User: The target is a Uma2 family endonuclease from Nocardia.
Target sequence: MLLLTEEQYEALPDDVCRTIEVVYGHVVFLQAPTREHSRIGRRLAAAVEGVRPESPCIEVDTEIDVRYSIKNAYATSSGKTFTFRRPDVVVYECLPRGTKVQSDHVKLIVEIANSDSYERDGVDKRAEYANQRIPLYLVVIVDDDGRIRAIEEYRLDWSGRNYGQAHTHYGALDVEIVPGVRLTVSFEQLEN
Starting binder: MSKKEKEKIAREKRAVVLRALLPMHREWPKRRRRESGSVSEETEAAWRANDEMLQKYIKEDESQ

Modelled complex:
């Protein structure tokens, strides 16, 4: 069974790298996004870009590698803990050029899920991102027509290790993405 | 160690990984189909394109 190290990942051709994520050394193959999925991601990133303040300094990107900084003792017995995800949208603190984004830099992750991927994005990844202490996680729930049904908002609970109960948005997203920075965008603006 | 020798070692390491990835990639759609039922034509096309890409790199590494 292949357990992929960071060095092995970085040796792969770029287009091969784009087809996978790695979870504790285990390869997970990615599904190509639909055009509707890609549009929502792009427009949400643009909406965040439009509210970026002078301070705090934040950046937003789509489909970049986020390497996990917290190594869970129960993750593997082999000592191979390399994990990264490639979320649909990532908001993170400003970094020097060439710096790889790690989970402790991240302020917000967005995953866009349809019925086929909701289990992974709404359940499995929710636990992972909470374990990485990512303060805000949004799940954009999309129907078969590519329309947004709801956006679930998850924030770390009192323990700082688990997400609490979701706050669910309908028709529009209105959320404080970092202290003092509010994002307001209608579902119609994201879909069209 | 010469530059040429370093490049050969790097290519050999990536070849091991690529040869391991191909069968894993071929099993992934079968599991998804069992778990989710049918998959879209777009997903099938992407799967085929990725399969061809992996085979291309494996062939390139074998010819070196």
């Amino acid at each position: 069974m292949l357990l992929l190290t960071e060095e092995q990942y970085e040796a792969l051709p770029d287009d091969v790298c784009r087809t996978i994520e790695v979870v504790y050394g285990h390869v997970v193959f990615l599904q190509a996004p639909t055009r509707e999925h890609s549009r929502i991601g792009r427009r949400l990133a643009a909406a965040v870009e439009g509210v970026r303040p002078e301070s705090p300094c934040i950046e937003v990107d789509t489909e970049i590698d986020v390497r996990y900084s917290i190594k869970n003792a129960y993750a593997t017995s082999s000592g191979k803990t390399f994990t990264f995800r490639r979320p649909d949208v990532v908001v993170y603190e400003c970094l020097p050029r060439g710096t790889k984004v790690q989970s402790d830099h991240v302020k917000l992750i967005v995953e866009i899920a349809n019925s086929d991927s909701y289990e992974r994005d709404g359940v499995d990844k929710r636990a992972e991102y909470a374990n990485q202490r990512i303060p805000l996680y949004l799940v954009v729930i999309v129907d078969d027509d590519g329309r947004i049904r709801a956006i679930e908002e998850y924030r770390l609970d009192w323990s700082g290790r688990n997400y609490g109960q979701a706050h669910t948005h309908y028709g529009a997203l209105d959320v404080e993405i970092v202290p003092g920075v509010r994002l307001t965008v209608s579902f119609e603006q994201l879909e069209n | 160690m010469s530059k040429k020798e370093k490049e050969k070692i790097a290519r050999e390491k990536r070849a091991v990984v690529l040869r391991a990835l191909l069968p894993m990639h071929r099993e992934w759609p079968k599991r998804r189909r069992r778990e989710s039922g049918s998959v879209s034509e777009e997903t099938e096309a992407a799967w085929r394109a990725n399969d061809e890409m992996l085979q291309k790199y494996i062939k390139e590494d074998e010819s070196q």
All structures and binding outcomes here are computer predictions, not measurements.

What does proline in place of the binder's Leu54 do?

Model: Predicted binding is reduced. Leu54, in the second helix, rests against the target's Val16. The mutant cannot be placed reliably, but proline probably disrupts the helix and that contact.

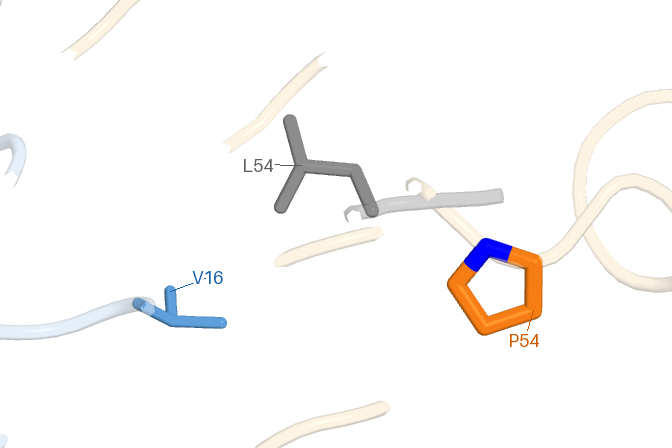
Proline replacing Leu54, overlaid on the earlier pose near target Val16, with the old side chain gray, the new orange and target residues blue. In every panel, a dashed line is a polar contact in that particular model; the text follows the consensus of the predictions, so the two can differ.

User: And glutamate in place of Arg14, with serine in place of Met24?

Model: The pair is predicted to be damaging. From the first helix, Arg14 touches the target's Pro13, and Met24 its Leu2 and Phe29. The mutant's position is uncertain; either charge reversal or lost hydrophobic bulk could be responsible.

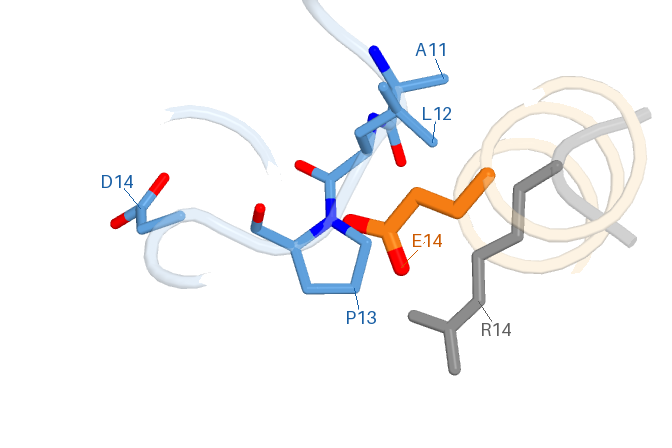
Glutamate replacing Arg14, overlaid on the earlier pose near target Ala11 to Asp14.

User: What about glutamate in place of Val17 and tryptophan in place of Leu18?

Model: Predicted binding is sharply reduced. These first-helix residues together cover the target's Leu4, Gln8, Leu12 and Val16. No dependable pose emerges, and this largely hydrophobic patch may resist the charge, the bulk or both.

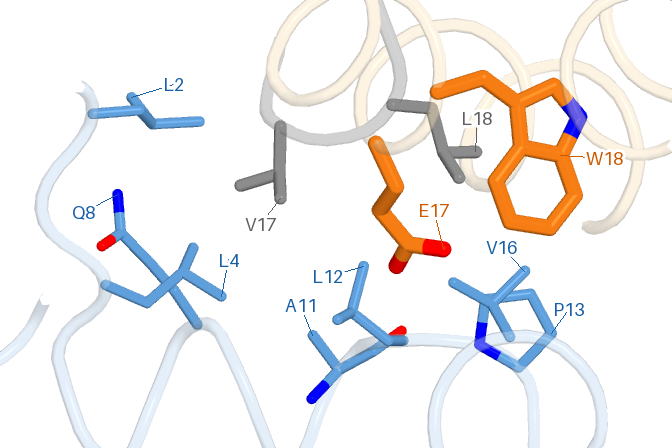
Glutamate and tryptophan replacing Val17 and Leu18, near target Leu4, Gln8, Leu12 and Val16.

User: Glycine in place of Thr43, plus glutamine in place of Tyr57?

Model: Together they are predicted to be very damaging, leaving the binder's placement unclear. In the second helix, Thr43 hydrogen-bonds to the target's Gln31, while Tyr57 lies against its Pro13, Asp15 and Val16 and hydrogen-bonds to Asp15. Either loss could matter.

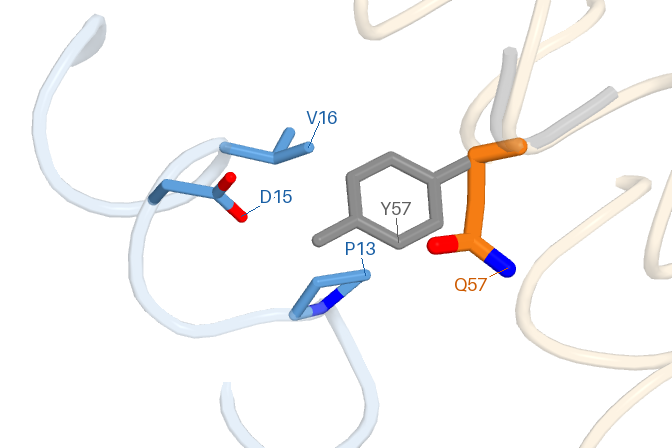
Glutamine replacing Tyr57, overlaid on the earlier pose near target Pro13, Asp15 and Val16.

User: How does tyrosine in place of Val17 fare?

Model: It is predicted to diminish binding greatly. Valine nestles among the target's Leu4, Gln8 and Leu12. There is no trustworthy mutant pose, but the ring is plausibly too large.

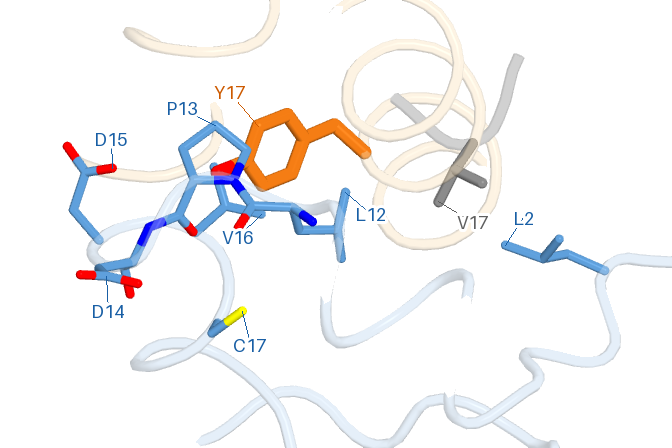
Tyrosine replacing Val17, overlaid on the earlier pose near target Leu2 and Leu12 to Cys17.

User: Lysine in place of Leu21?

Model: Predicted binding is heavily reduced. Leu21, midway along the first helix, meets the target's Leu2, Leu12 and Val27. The mutant finds no convincing fit, probably because burying a charge there is costly.

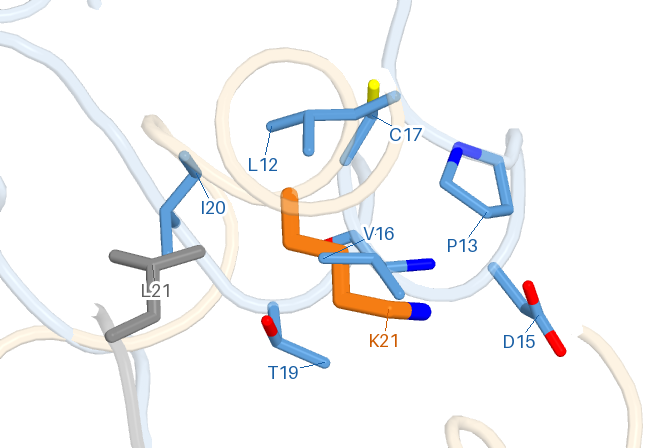
Lysine replacing Leu21, overlaid on the earlier pose near target Leu12, Val16 and Ile20.

User: What happens with methionine in place of Arg32?

Model: Predicted binding is improved, making this the running best. Arg32, late in the first helix, hydrogen-bonds to the target's Gln31 but sits near its positively charged Arg120. Neutral methionine leans on Gln31 instead, so relief of repulsion likely outweighs the lost bond.

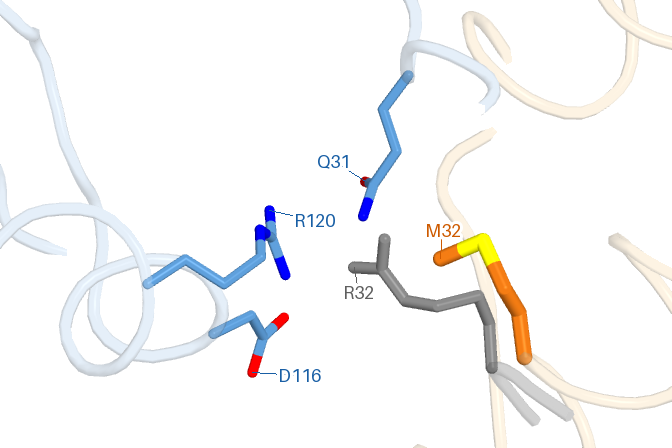
Methionine replacing Arg32, near target Gln31, Asp116 and Arg120.

User: And tyrosine in place of Ala46?

Model: This is predicted to be advantageous and joins Met32 in the running best. Alanine, in the second helix, only grazes the target's Ala32; tyrosine packs against both Gln31 and Ala32, apparently filling spare room. The binder's Trp28 trades contacts with target Leu30 and Gln31 for one with Val28 and a hydrogen bond to Phe29's backbone.

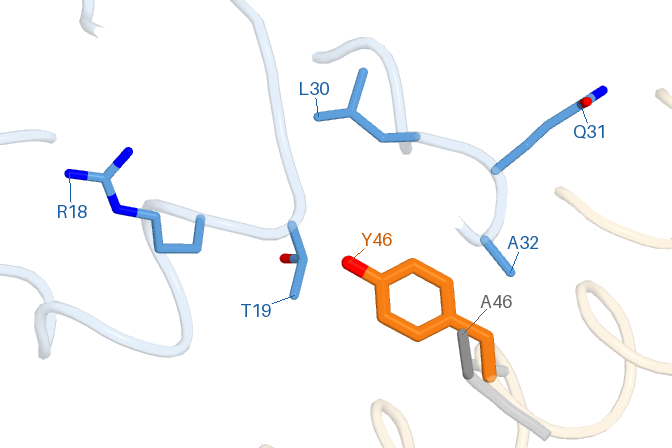
Tyrosine replacing Ala46, near target Leu30, Gln31 and Ala32.

User: Asparagine in place of Arg14, with arginine in place of Tyr57?

Model: Predicted binding is greatly reduced, with no clear pose. Arg14 touches the target's Ala11 and Pro13, and Tyr57 its Pro13, Asp15 and Val16. Packing around Pro13 may suffer, though neither mutation can be singled out.

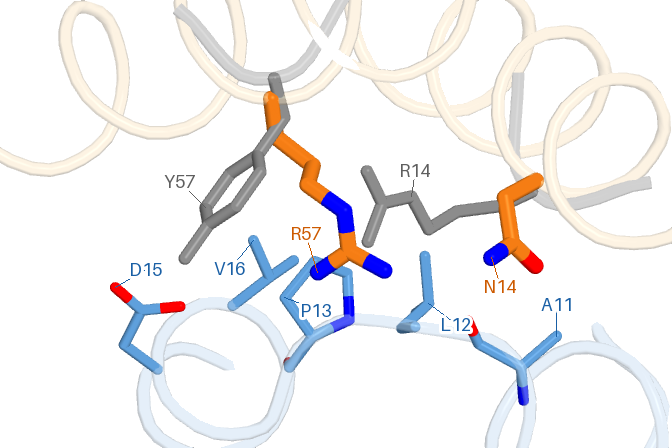
Asparagine and arginine replacing Arg14 and Tyr57, overlaid on the earlier pose near target Pro13 and Asp15.

User: What about glutamine in place of Leu21?

Model: It is predicted to be severely damaging. Leucine here contacts the target's Leu12 and Val27, while the mutant has no reliable placement. Given the lysine result, the site seems to reject polarity, charged or not.

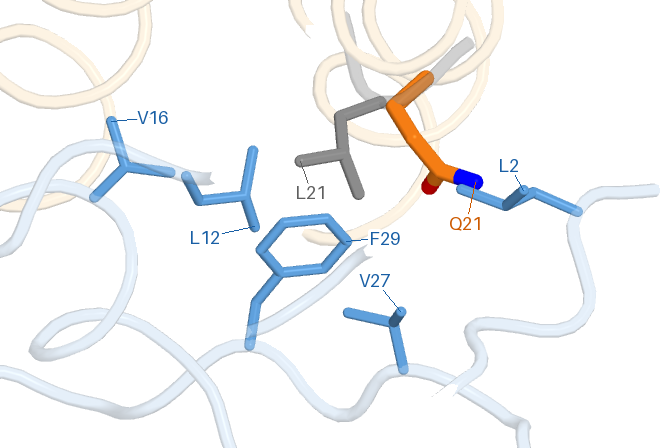
Glutamine replacing Leu21, overlaid on the earlier pose near target Leu12 and Val27.

User: Phenylalanine in place of Leu18?

Model: This is predicted to diminish binding. The ring keeps leucine's contacts with the target's Leu12 and Val16 and adds Pro13, but the binder's Leu21 swaps target Leu12 for Phe29. The extra bulk may disturb neighboring packing.

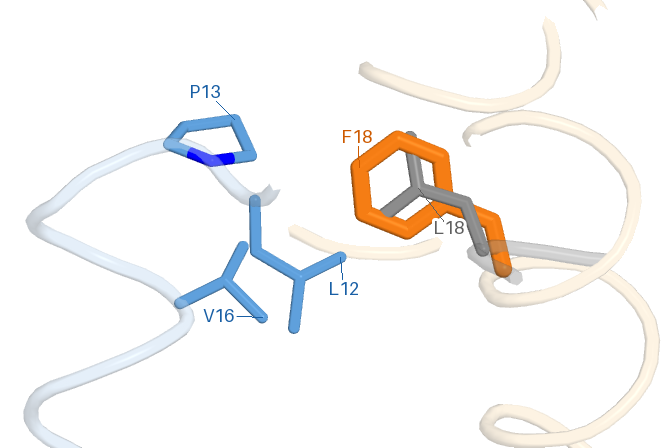
Phenylalanine replacing Leu18, near target Leu12, Pro13 and Val16.

User: Tyrosine in place of His25, together with histidine in place of Tyr57?

Model: The pair is predicted to boost binding, and both enter the running best. Tyr25, in the first helix, keeps the contact with the target's Phe29 and adds a hydrogen bond to its Thr19. His57 lets go of target Val16 but retains Pro13 and the Asp15 hydrogen bond. The binder's Arg14 and Tyr46 gain hydrogen bonds to the backbone of target Ala11 and Leu30, respectively, while its Lys13 loses a salt bridge to target Glu7. The new bonds may explain the gain, but neither mutation alone can be credited.

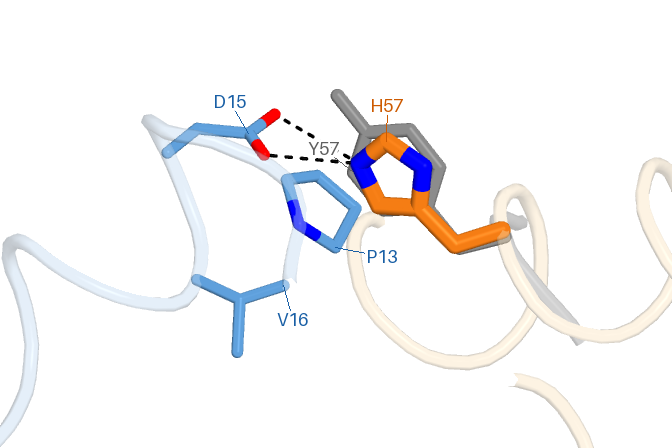
Histidine replacing Tyr57, near target Pro13, Asp15 and Val16.

User: Tyrosine in place of Trp28, and histidine in place of Ser36?

Model: These are predicted to be tolerated, and the running best stands. Trp28, in the first helix, spans the target's Phe29, Leu30 and Gln31; tyrosine keeps only Phe29, perhaps the contact that matters most. Binder position 36, in a loop, has no lasting target contact either way.

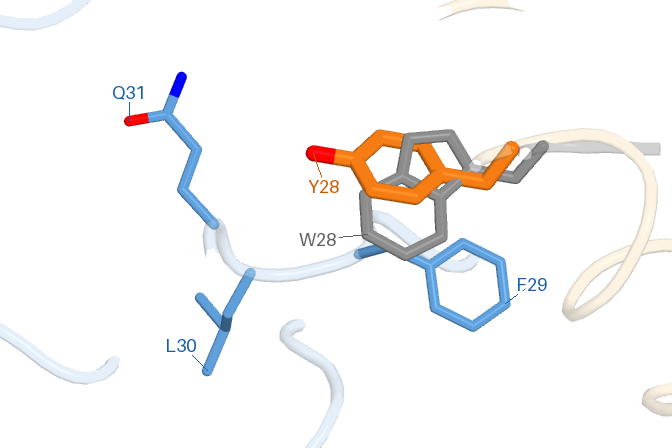
Tyrosine replacing Trp28, near target Phe29, Leu30 and Gln31.

User: Valine in place of Ala20?

Model: Predicted binding is steeply reduced. Both residues touch the target's Leu2 from the first helix, but with valine the binder's Met24 loses Leu2 and its Arg14 loses the bond to target Ala11. A larger side chain may wedge the surfaces apart.

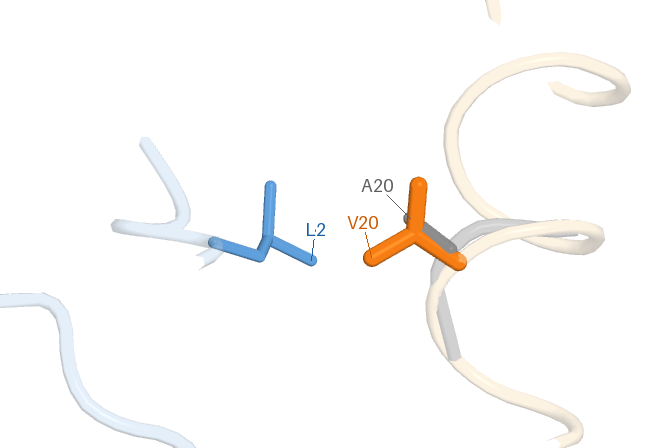
Valine replacing Ala20, near target Leu2.

User: And lysine in place of Leu21 in the current running best?

Model: Again it is predicted to be highly damaging. No credible pose emerges, and charge presumably still clashes with leucine's partners, target Leu2, Leu12 and Val27.

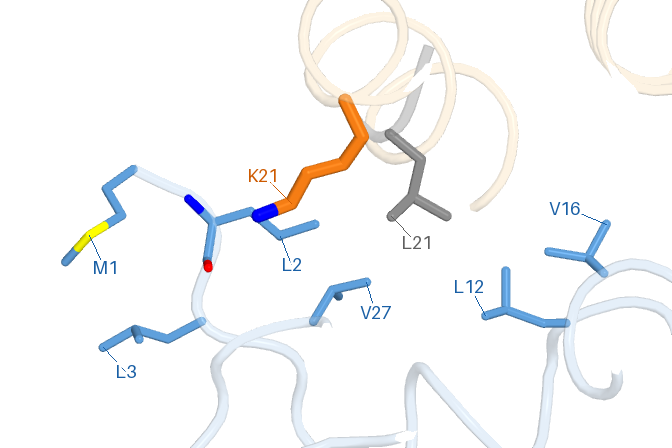
Lysine replacing Leu21, overlaid on the earlier pose near target Leu2, Leu12 and Val27.

User: What about tyrosine in place of Trp28 alone?

Model: Predicted binding is essentially unchanged, so tryptophan stays. Tyrosine keeps the target's Phe29 and exchanges packing on Leu30 and Gln31 for a hydrogen bond to Gln31. The binder's Tyr46 loses its backbone bond while its Arg14 and Val17 gain target Leu12; these shifts seem to cancel.

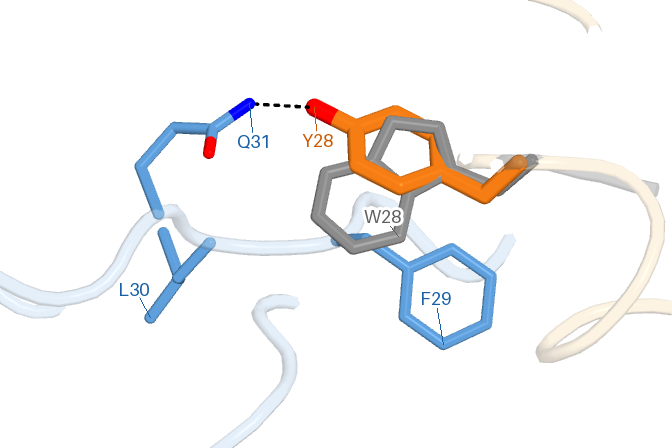
Tyrosine alone replacing Trp28, near target Phe29, Leu30 and Gln31.

User: Leucine in place of Ala20, with tyrosine in place of His57?

Model: The combination is predicted to diminish binding. Leu20 still touches the target's Leu2, and Tyr57 regains its Val16, but the binder's Leu21 loses target Val27 and its Arg14 loses the Ala11 bond. Crowding at position 20 would echo valine's effect, though either mutation could contribute.

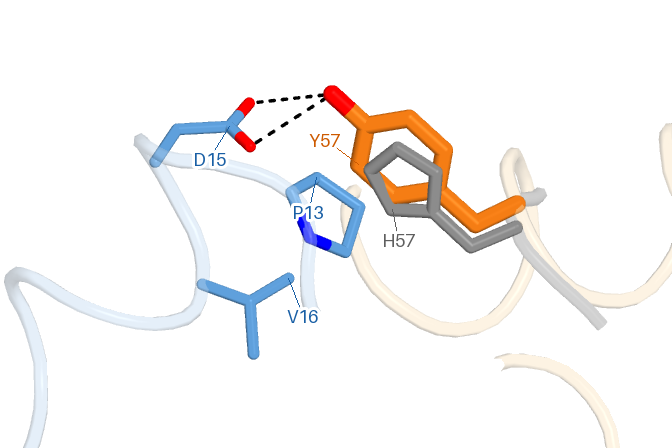
Tyrosine replacing His57, near target Pro13, Asp15 and Val16.

User: Which design is best overall?

Model: The one carrying Tyr25, Met32, Tyr46 and His57, with a confidently modelled interface and far better predicted binding than the start.
Its sequence: MSKKEKEKIAREKRAVVLRALLPMYREWPKRMRRESGSVSEETEAYWRANDEMLQKHIKEDESQ

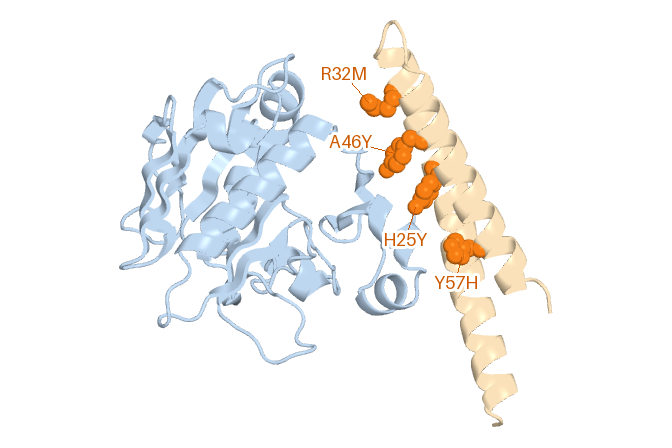
The final complex, target pale blue and binder pale orange, with side chains that differ from the start as orange spheres.

User: What does this target want from a binder?

Model: The predictions favor a snug hydrophobic first helix: small Ala20 against the target's Leu2, Val17 by its Gln8, Leu18 on its Leu12, and Leu21 and Met24 across its Leu2 and Val27. Rings at binder positions 25 and 28 cover target Phe29, with tryptophan or tyrosine serving at 28. From the second helix, Met53 and Leu54 cover target Val16.

Around that core, they favor Tyr46 reaching target Leu30 and Ala32, and designs in which Arg14, Tyr25 and His57 hydrogen-bond to target Ala11, Thr19 and Asp15, respectively. They disfavor polar residues at binder position 21, extra bulk at 17, 18 or 20, proline at 54, and positive charge at 32, near the target's Arg120.